# Reshaping a minibinder against a pyridoxamine 5'-phosphate oxidase domain

The target is a pyridoxamine 5'-phosphate oxidase N-terminal domain-containing protein from Ktedonobacterales.

Target sequence: MSHIPASHLDILQAPALAYMATLGPKGDPQVSAVWLLWDGTHLLFAFQKKRQKYRNLLRDPRVSIALTDPANPYRALEIRGRVVRMDGDPDFQFIDAASQKYLGRASTPEERGPAEERVVIVVKPERVIAFPPEDK

Starting 80-residue binder: MSLEERAKEELKEEDDEVKELVRELLDVLRSKSSDAHLRAAAIMSKIHAHDPELAALLVKVQDEADNNEKFRGIFEDVLS

Co-folded model of the target and the binder:
Amino acid sequence: MSHIPASHLDILQAPALAYMATLGPKGDPQVSAVWLLWDGTHLLFAFQKKRQKYRNLLRDPRVSIALTDPANPYRALEIRGRVVRMDGDPDFQFIDAASQKYLGRASTPEERGPAEERVVIVVKPERVIAFPPEDK
Amino acid sequence: MSLEERAKEELKEEDDEVKELVRELLDVLRSKSSDAHLRAAAIMSKIHAHDPELAALLVKVQDEADNNEKFRGIFEDVLS
């Protein structure tokens, strides 16, 4: 099931911090925090190219994403997906939009880092698990 | 001031409860279990509820660190 259930779509729109699991060189899971934007079709993330998870995703595009409702810790999504595109963020559009979502303000220059080091990761959901399970 | 220095200063001023949540987060990031990302998400959600700026700084500092071992090392002195 690749669609986000209507009962839990609000979690993607809320400032819920996501954790991304990628596969390391030995098939080992590696976990790190990410800010998430949802565009109605894809999950969008950004981080610096020096990070191991960037190299992991270049080798194996499979990803698992976990996020919990910030207002209710018993509501969560686990989204298994695949990277389908990687873009630059040369005008800082992603980081400003994500900062507005999570902090209520635009990003500062020290939060951005070098533009050439930032990559926007576009993920297609392939399997979605909602907690608690959606109604039948 | 660097993101690392800002994060350490923000954490230094936090209650023991928030410091313990950060310790728990750093411990979960050492885990190799298949649910580590779910556990980490739940802990970070609690940190965010207490201090959204700290949560954001932790995300950004982790993004700048080469790996999780170096990320954890940043906060050893503050969390003693």

Binder helices 2 and 3 lie against the target's strands around Y19, V31 and A66. Helix 4 runs past target W35 and L103 toward the loop carrying R51, while helix 1 meets target E110 and E111.

All structures and outcomes here are computed, so treat them as plausible predictions that no experiment has checked. Each design makes swaps in the working design, the best binder so far, and is compared with it.

## L29W and V59Y

Swapping in L29W and V59Y is computed to be unfavorable. Binder L29 in helix 2 touches target Y19 and V31, while V59 in helix 4 meets target A33 and W35. The variant cannot be placed reliably. The larger rings may crowd the interface, but neither can be blamed alone.

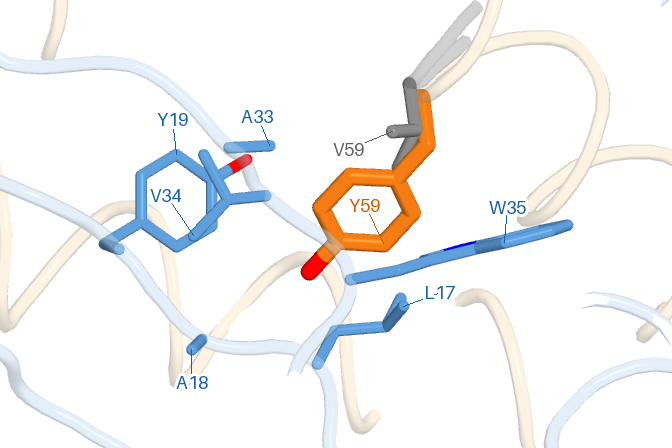
V59Y near target Y19, A33 and W35, with the variant laid onto the earlier pose (old side chain gray, new orange, target blue). Here and below, any dashes link polar atoms that lie close in one sampled model; the discussion ignores those that don't recur across predictions.

## A56G

The A56G design ranks lower. Binder A56 rests its methyl group against target W35 and L103, and with glycine the binder's placement becomes uncertain. Glycine removes that nonpolar contact and tends to loosen helices, so either effect could be responsible.

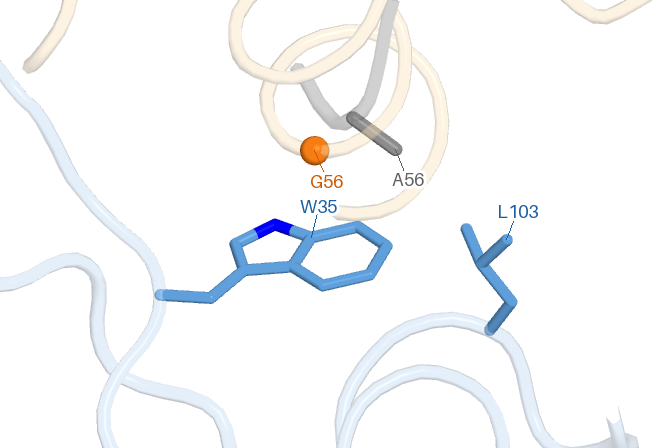
A56G beside target W35 and L103.

## Q62Y

With Q62Y, computed binding goes down. Binder Q62 in helix 4 lies against target S32 and hydrogen-bonds to the backbone of A33, while its own backbone bonds to target R51. No dependable complex emerges with tyrosine, whose rigid ring probably cannot reproduce the slender amide's fit.

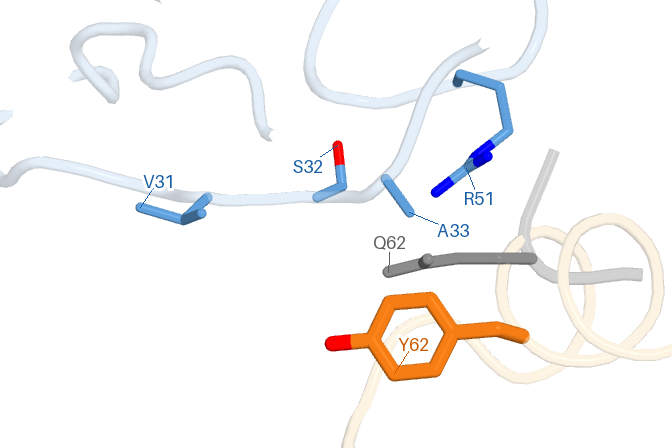
Q62Y among target V31, S32, A33 and R51.

## A56V and V59P

Together, A56V and V59P rank lower, leaving the binding arrangement unresolved. Both original residues touch target W35. Valine adds a branched side chain where alanine fits, and proline interrupts helical hydrogen bonding, so either could disturb helix 4. The starting binder remains the working design.

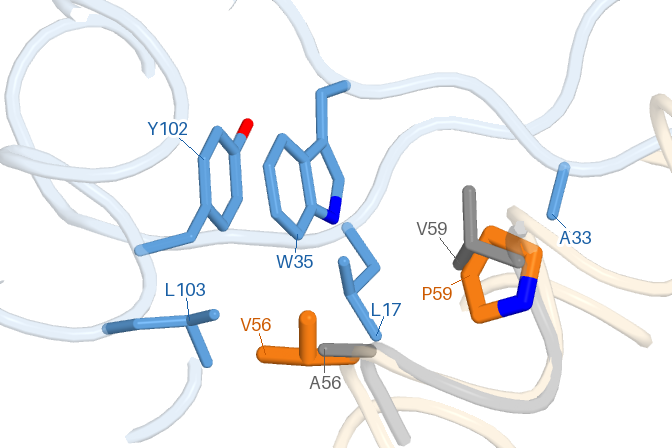
A56V and V59P near target A33, W35 and L103, with the variant laid onto the earlier pose.

## L3F, L29I, H37A and D66E

Combining L3F, L29I, H37A and D66E is computed to be strongly favorable. Binder F3 keeps leucine's contacts with target E110 and E111. I29 holds target Y19 but releases V31, and E66 loses the aspartate's faint contacts. H37A gives up a broad footprint on the target's strands, including a hydrogen bond to S64.

Farther along helix 3, binder S45 now bonds to the backbone of target L17 and touches P70, and binder H48 bonds to the backbone of target Y102. Removing the bulky H37 may let the helix settle differently, although no swap is isolated. All four carry forward into the working design.

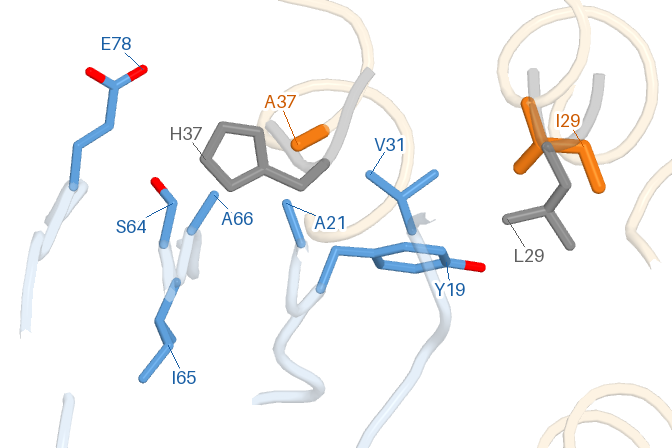
H37A and L29I near target Y19, V31, S64 and A66.

## L25F

L25F sends computed binding sharply down. Binder L25 in helix 2 touches target Y19, whereas phenylalanine finds no lasting partner and the binder adopts another pose. The ring may fit poorly here, but the contacts do not show why.

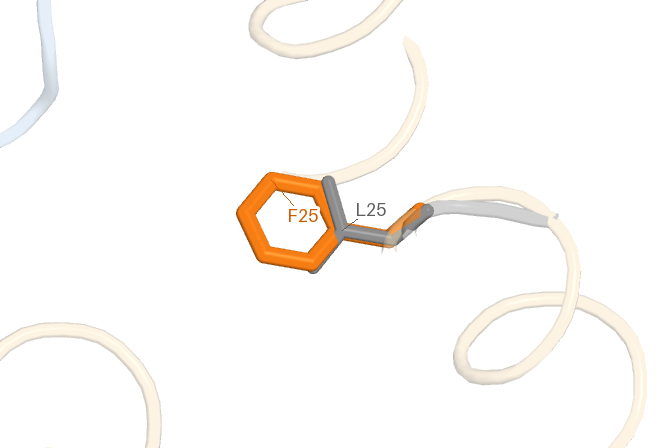
L25F, with the old binder laid onto the new pose and no target residue near enough to draw.

## M1F, L25F, I29L and E53P

The design with M1F, L25F, I29L and E53P ranks far lower. Binder position 1 stays off the target, F25 does reach target Y19 this time, and L29 moves to target V31. In helix 4, proline removes binder E53's salt bridge to target R105 and its contact with L103. The binder slides, and its F3 leaves target E110 and E111. The causes cannot be separated.

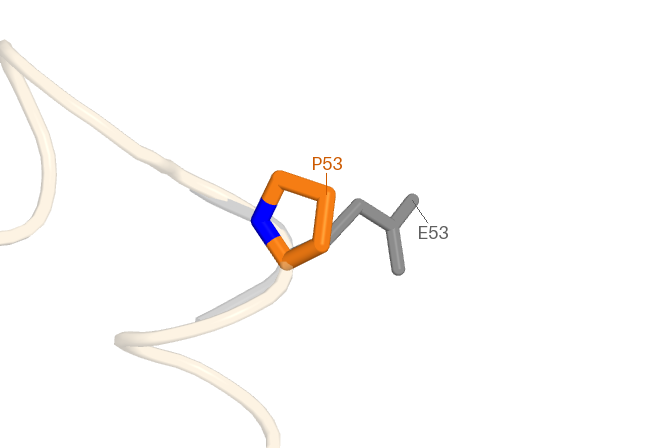
E53P, with the old binder laid onto the new pose and no target residue near enough to draw.

## E53N

On its own, E53N is computed to be strongly unfavorable. The shorter, neutral asparagine loses both target R105 and L103, and the binder moves. Binder E53 lies near the similarly charged target E111, yet its attraction and packing apparently outweigh any repulsion.

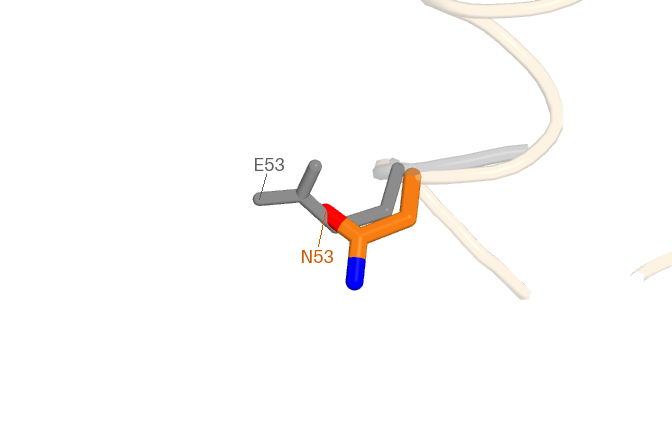
E53N, with the old binder laid onto the new pose and no target residue near enough to draw.

## H48M

Computed binding drops steeply with H48M. Binder H48 in helix 3 touches target P15 and L17 and bonds to the backbone of Y102. Methionine retains only L17. It cannot replace the ring's hydrogen bond, which likely helps position the helix.

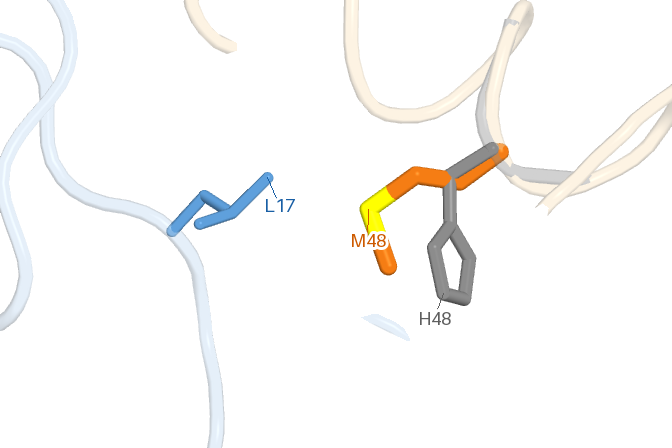
H48M beside target L17, with the old binder laid onto the new pose.

## A42T, H48I, P52M and D63Y

Making A42T, H48I, P52M and D63Y together ranks far lower and yields no trustworthy placement. In the working design, binder A42 touches target T68, P52 only grazes target Y102 and L103, and D63 forms salt bridges with target R51 and K53. Isoleucine lacks H48's hydrogen-bonding ring and tyrosine lacks D63's charge, so several explanations are plausible.

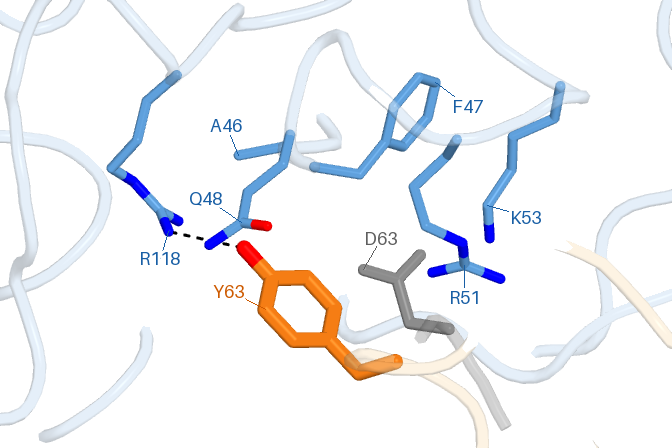
D63Y near target Q48, R51, K53 and R118.

## F3E and E53D

The F3E and E53D pair is computed to be strongly unfavorable. Binder E3 loses contact with target E110 and E111, plausibly through charge repulsion. Binder D53 preserves the salt bridge to target R105 but no longer reaches L103. Glutamate's length may therefore matter at position 53, though F3E could account for the decline.

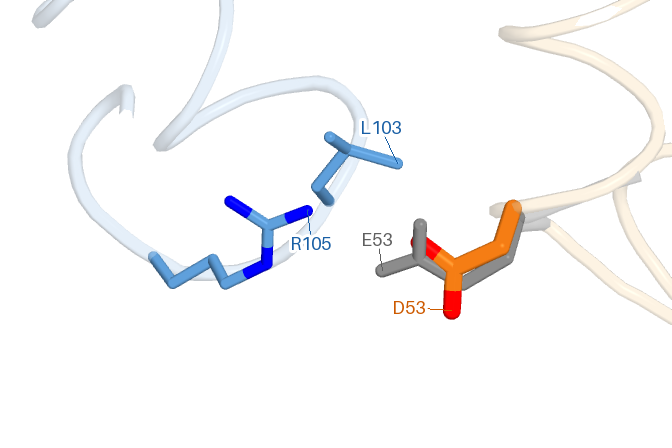
E53D beside target L103 and R105.

## E64N

E64N ranks much lower. Binder E64 in helix 4 lies along target R51 and forms a salt bridge with it. Asparagine instead bonds to target Q48 and, through its backbone, to K50, as the binder changes position. These neutral bonds seem a poor substitute for the charge pair.

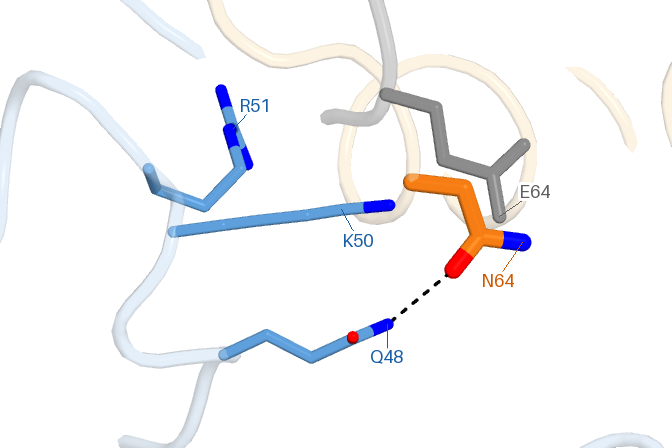
E64N among target Q48, K50 and R51.

## E53V

Computed binding goes down with E53V. Valine only brushes target Y102 and L103, cannot form a salt bridge with R105, and leaves the binder in another orientation. Like the other replacements here, it lacks glutamate's combination of reach and charge.

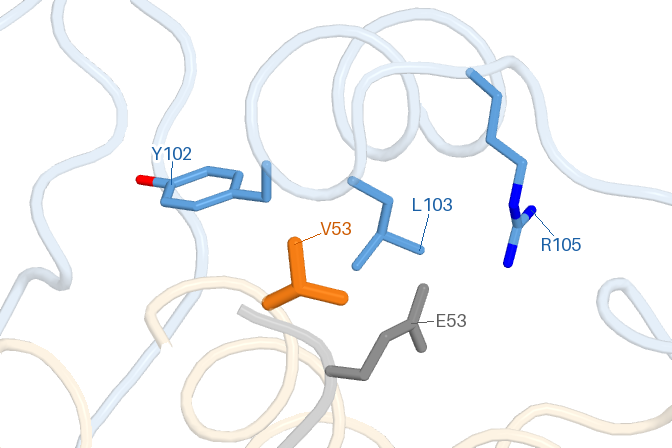
E53V near target Y102, L103 and R105.

## D63N

D63N is computed to be strongly unfavorable. Asparagine keeps the backbone bond to target R51 and hydrogen-bonds to target K53, but both salt bridges disappear. Since the side chains are similar in shape, negative charge is probably what this basic patch favors.

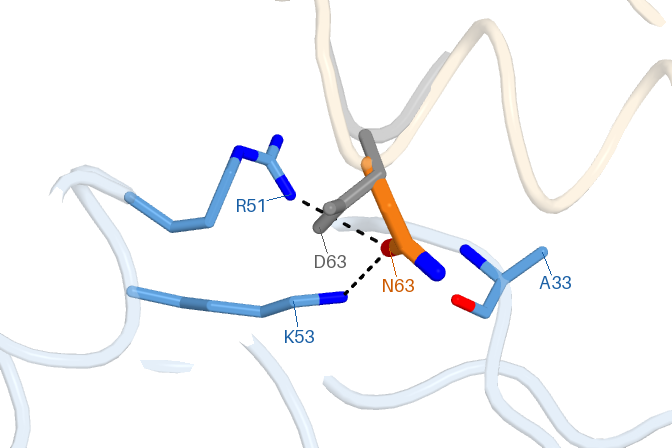
D63N near target A33, R51 and K53.

## S45N and H50Q

With S45N and H50Q, computed binding goes up. Binder N45 retains serine's bond to the backbone of target L17 and its contact with P70, while adding bonds to the backbone and side chain of target T68. Binder position 50 has no persistent target partner before or after. The amide at 45 is the likelier contributor, though it is not tested alone.

Binder M44 regains target Y19, while binder L25 and I29 let go of it. Both swaps join the working design.

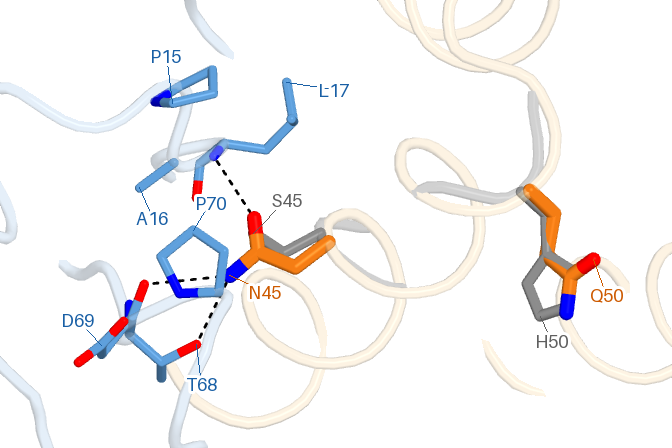
S45N and H50Q, with target L17, T68 and P70.

## A41S

The A41S design ranks higher. Binder A41, one helical turn from N45, touches target L67. Serine preserves that contact and adds hydrogen bonds to the backbones of target L17 and T68 and to T68's side chain. Binder L38 also gains target L67, T68 and A76. A small hydroxyl seems to satisfy nearby polar groups without crowding them, and the swap is kept.

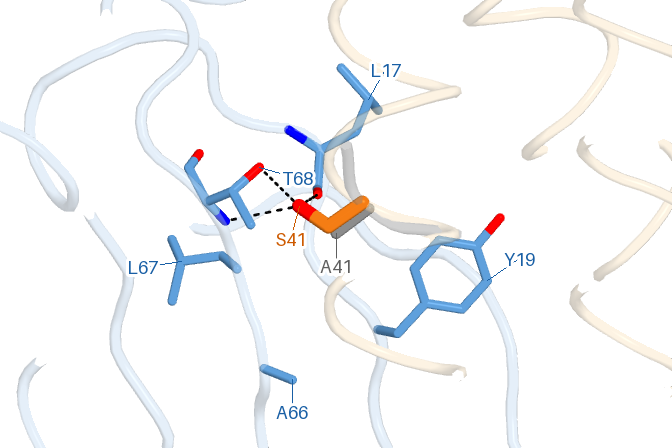
A41S among target L17, L67 and T68.

## What this target wants from a binder

The best design overall carries L3F, L29I, H37A, A41S, S45N, H50Q and D66E. It ranks far above the start, with a confidently predicted interface.

Final binder: MSFEERAKEELKEEDDEVKELVRELLDVIRSKSSDAALRASAIMNKIHAQDPELAALLVKVQDEAENNEKFRGIFEDVLS

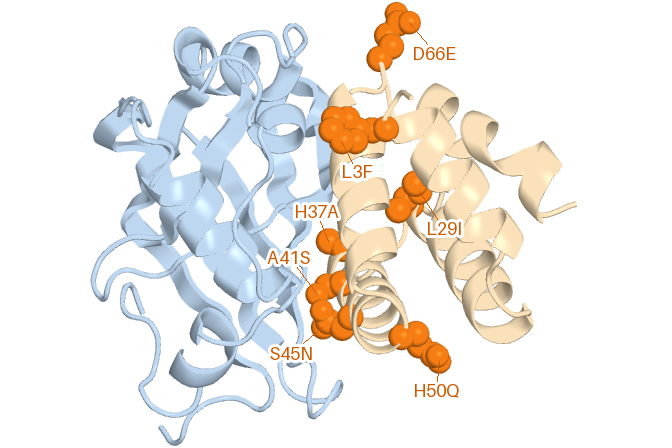
The final complex, with the target pale blue, the binder pale orange and changed side chains as orange spheres.

The predictions favor a helix 3 that combines hydrogen bonding with close packing. Compact polar side chains at binder positions 41 and 45 engage target L17 and T68, while histidine at 48 reaches the backbone of target Y102. Nonpolar binder L38 and M44 cover the neighboring surface.

On helix 4, they favor glutamate at 53 for target R105 and L103, and acids at 63 and 64 for the basic patch of target R51 and K53. Alanine at 56 suits target W35 and L103, and glutamine at 62 suits the backbone of target A33.

The predictions discourage neutralizing those acids, replacing binder H48 with a nonpolar residue, or putting glycine at 56, phenylalanine at 25 or tyrosine at 62. Evidence from combined swaps is less certain, but favors a small residue at 37 and argues against proline within helix 4 or an acid at 3, facing target E110 and E111.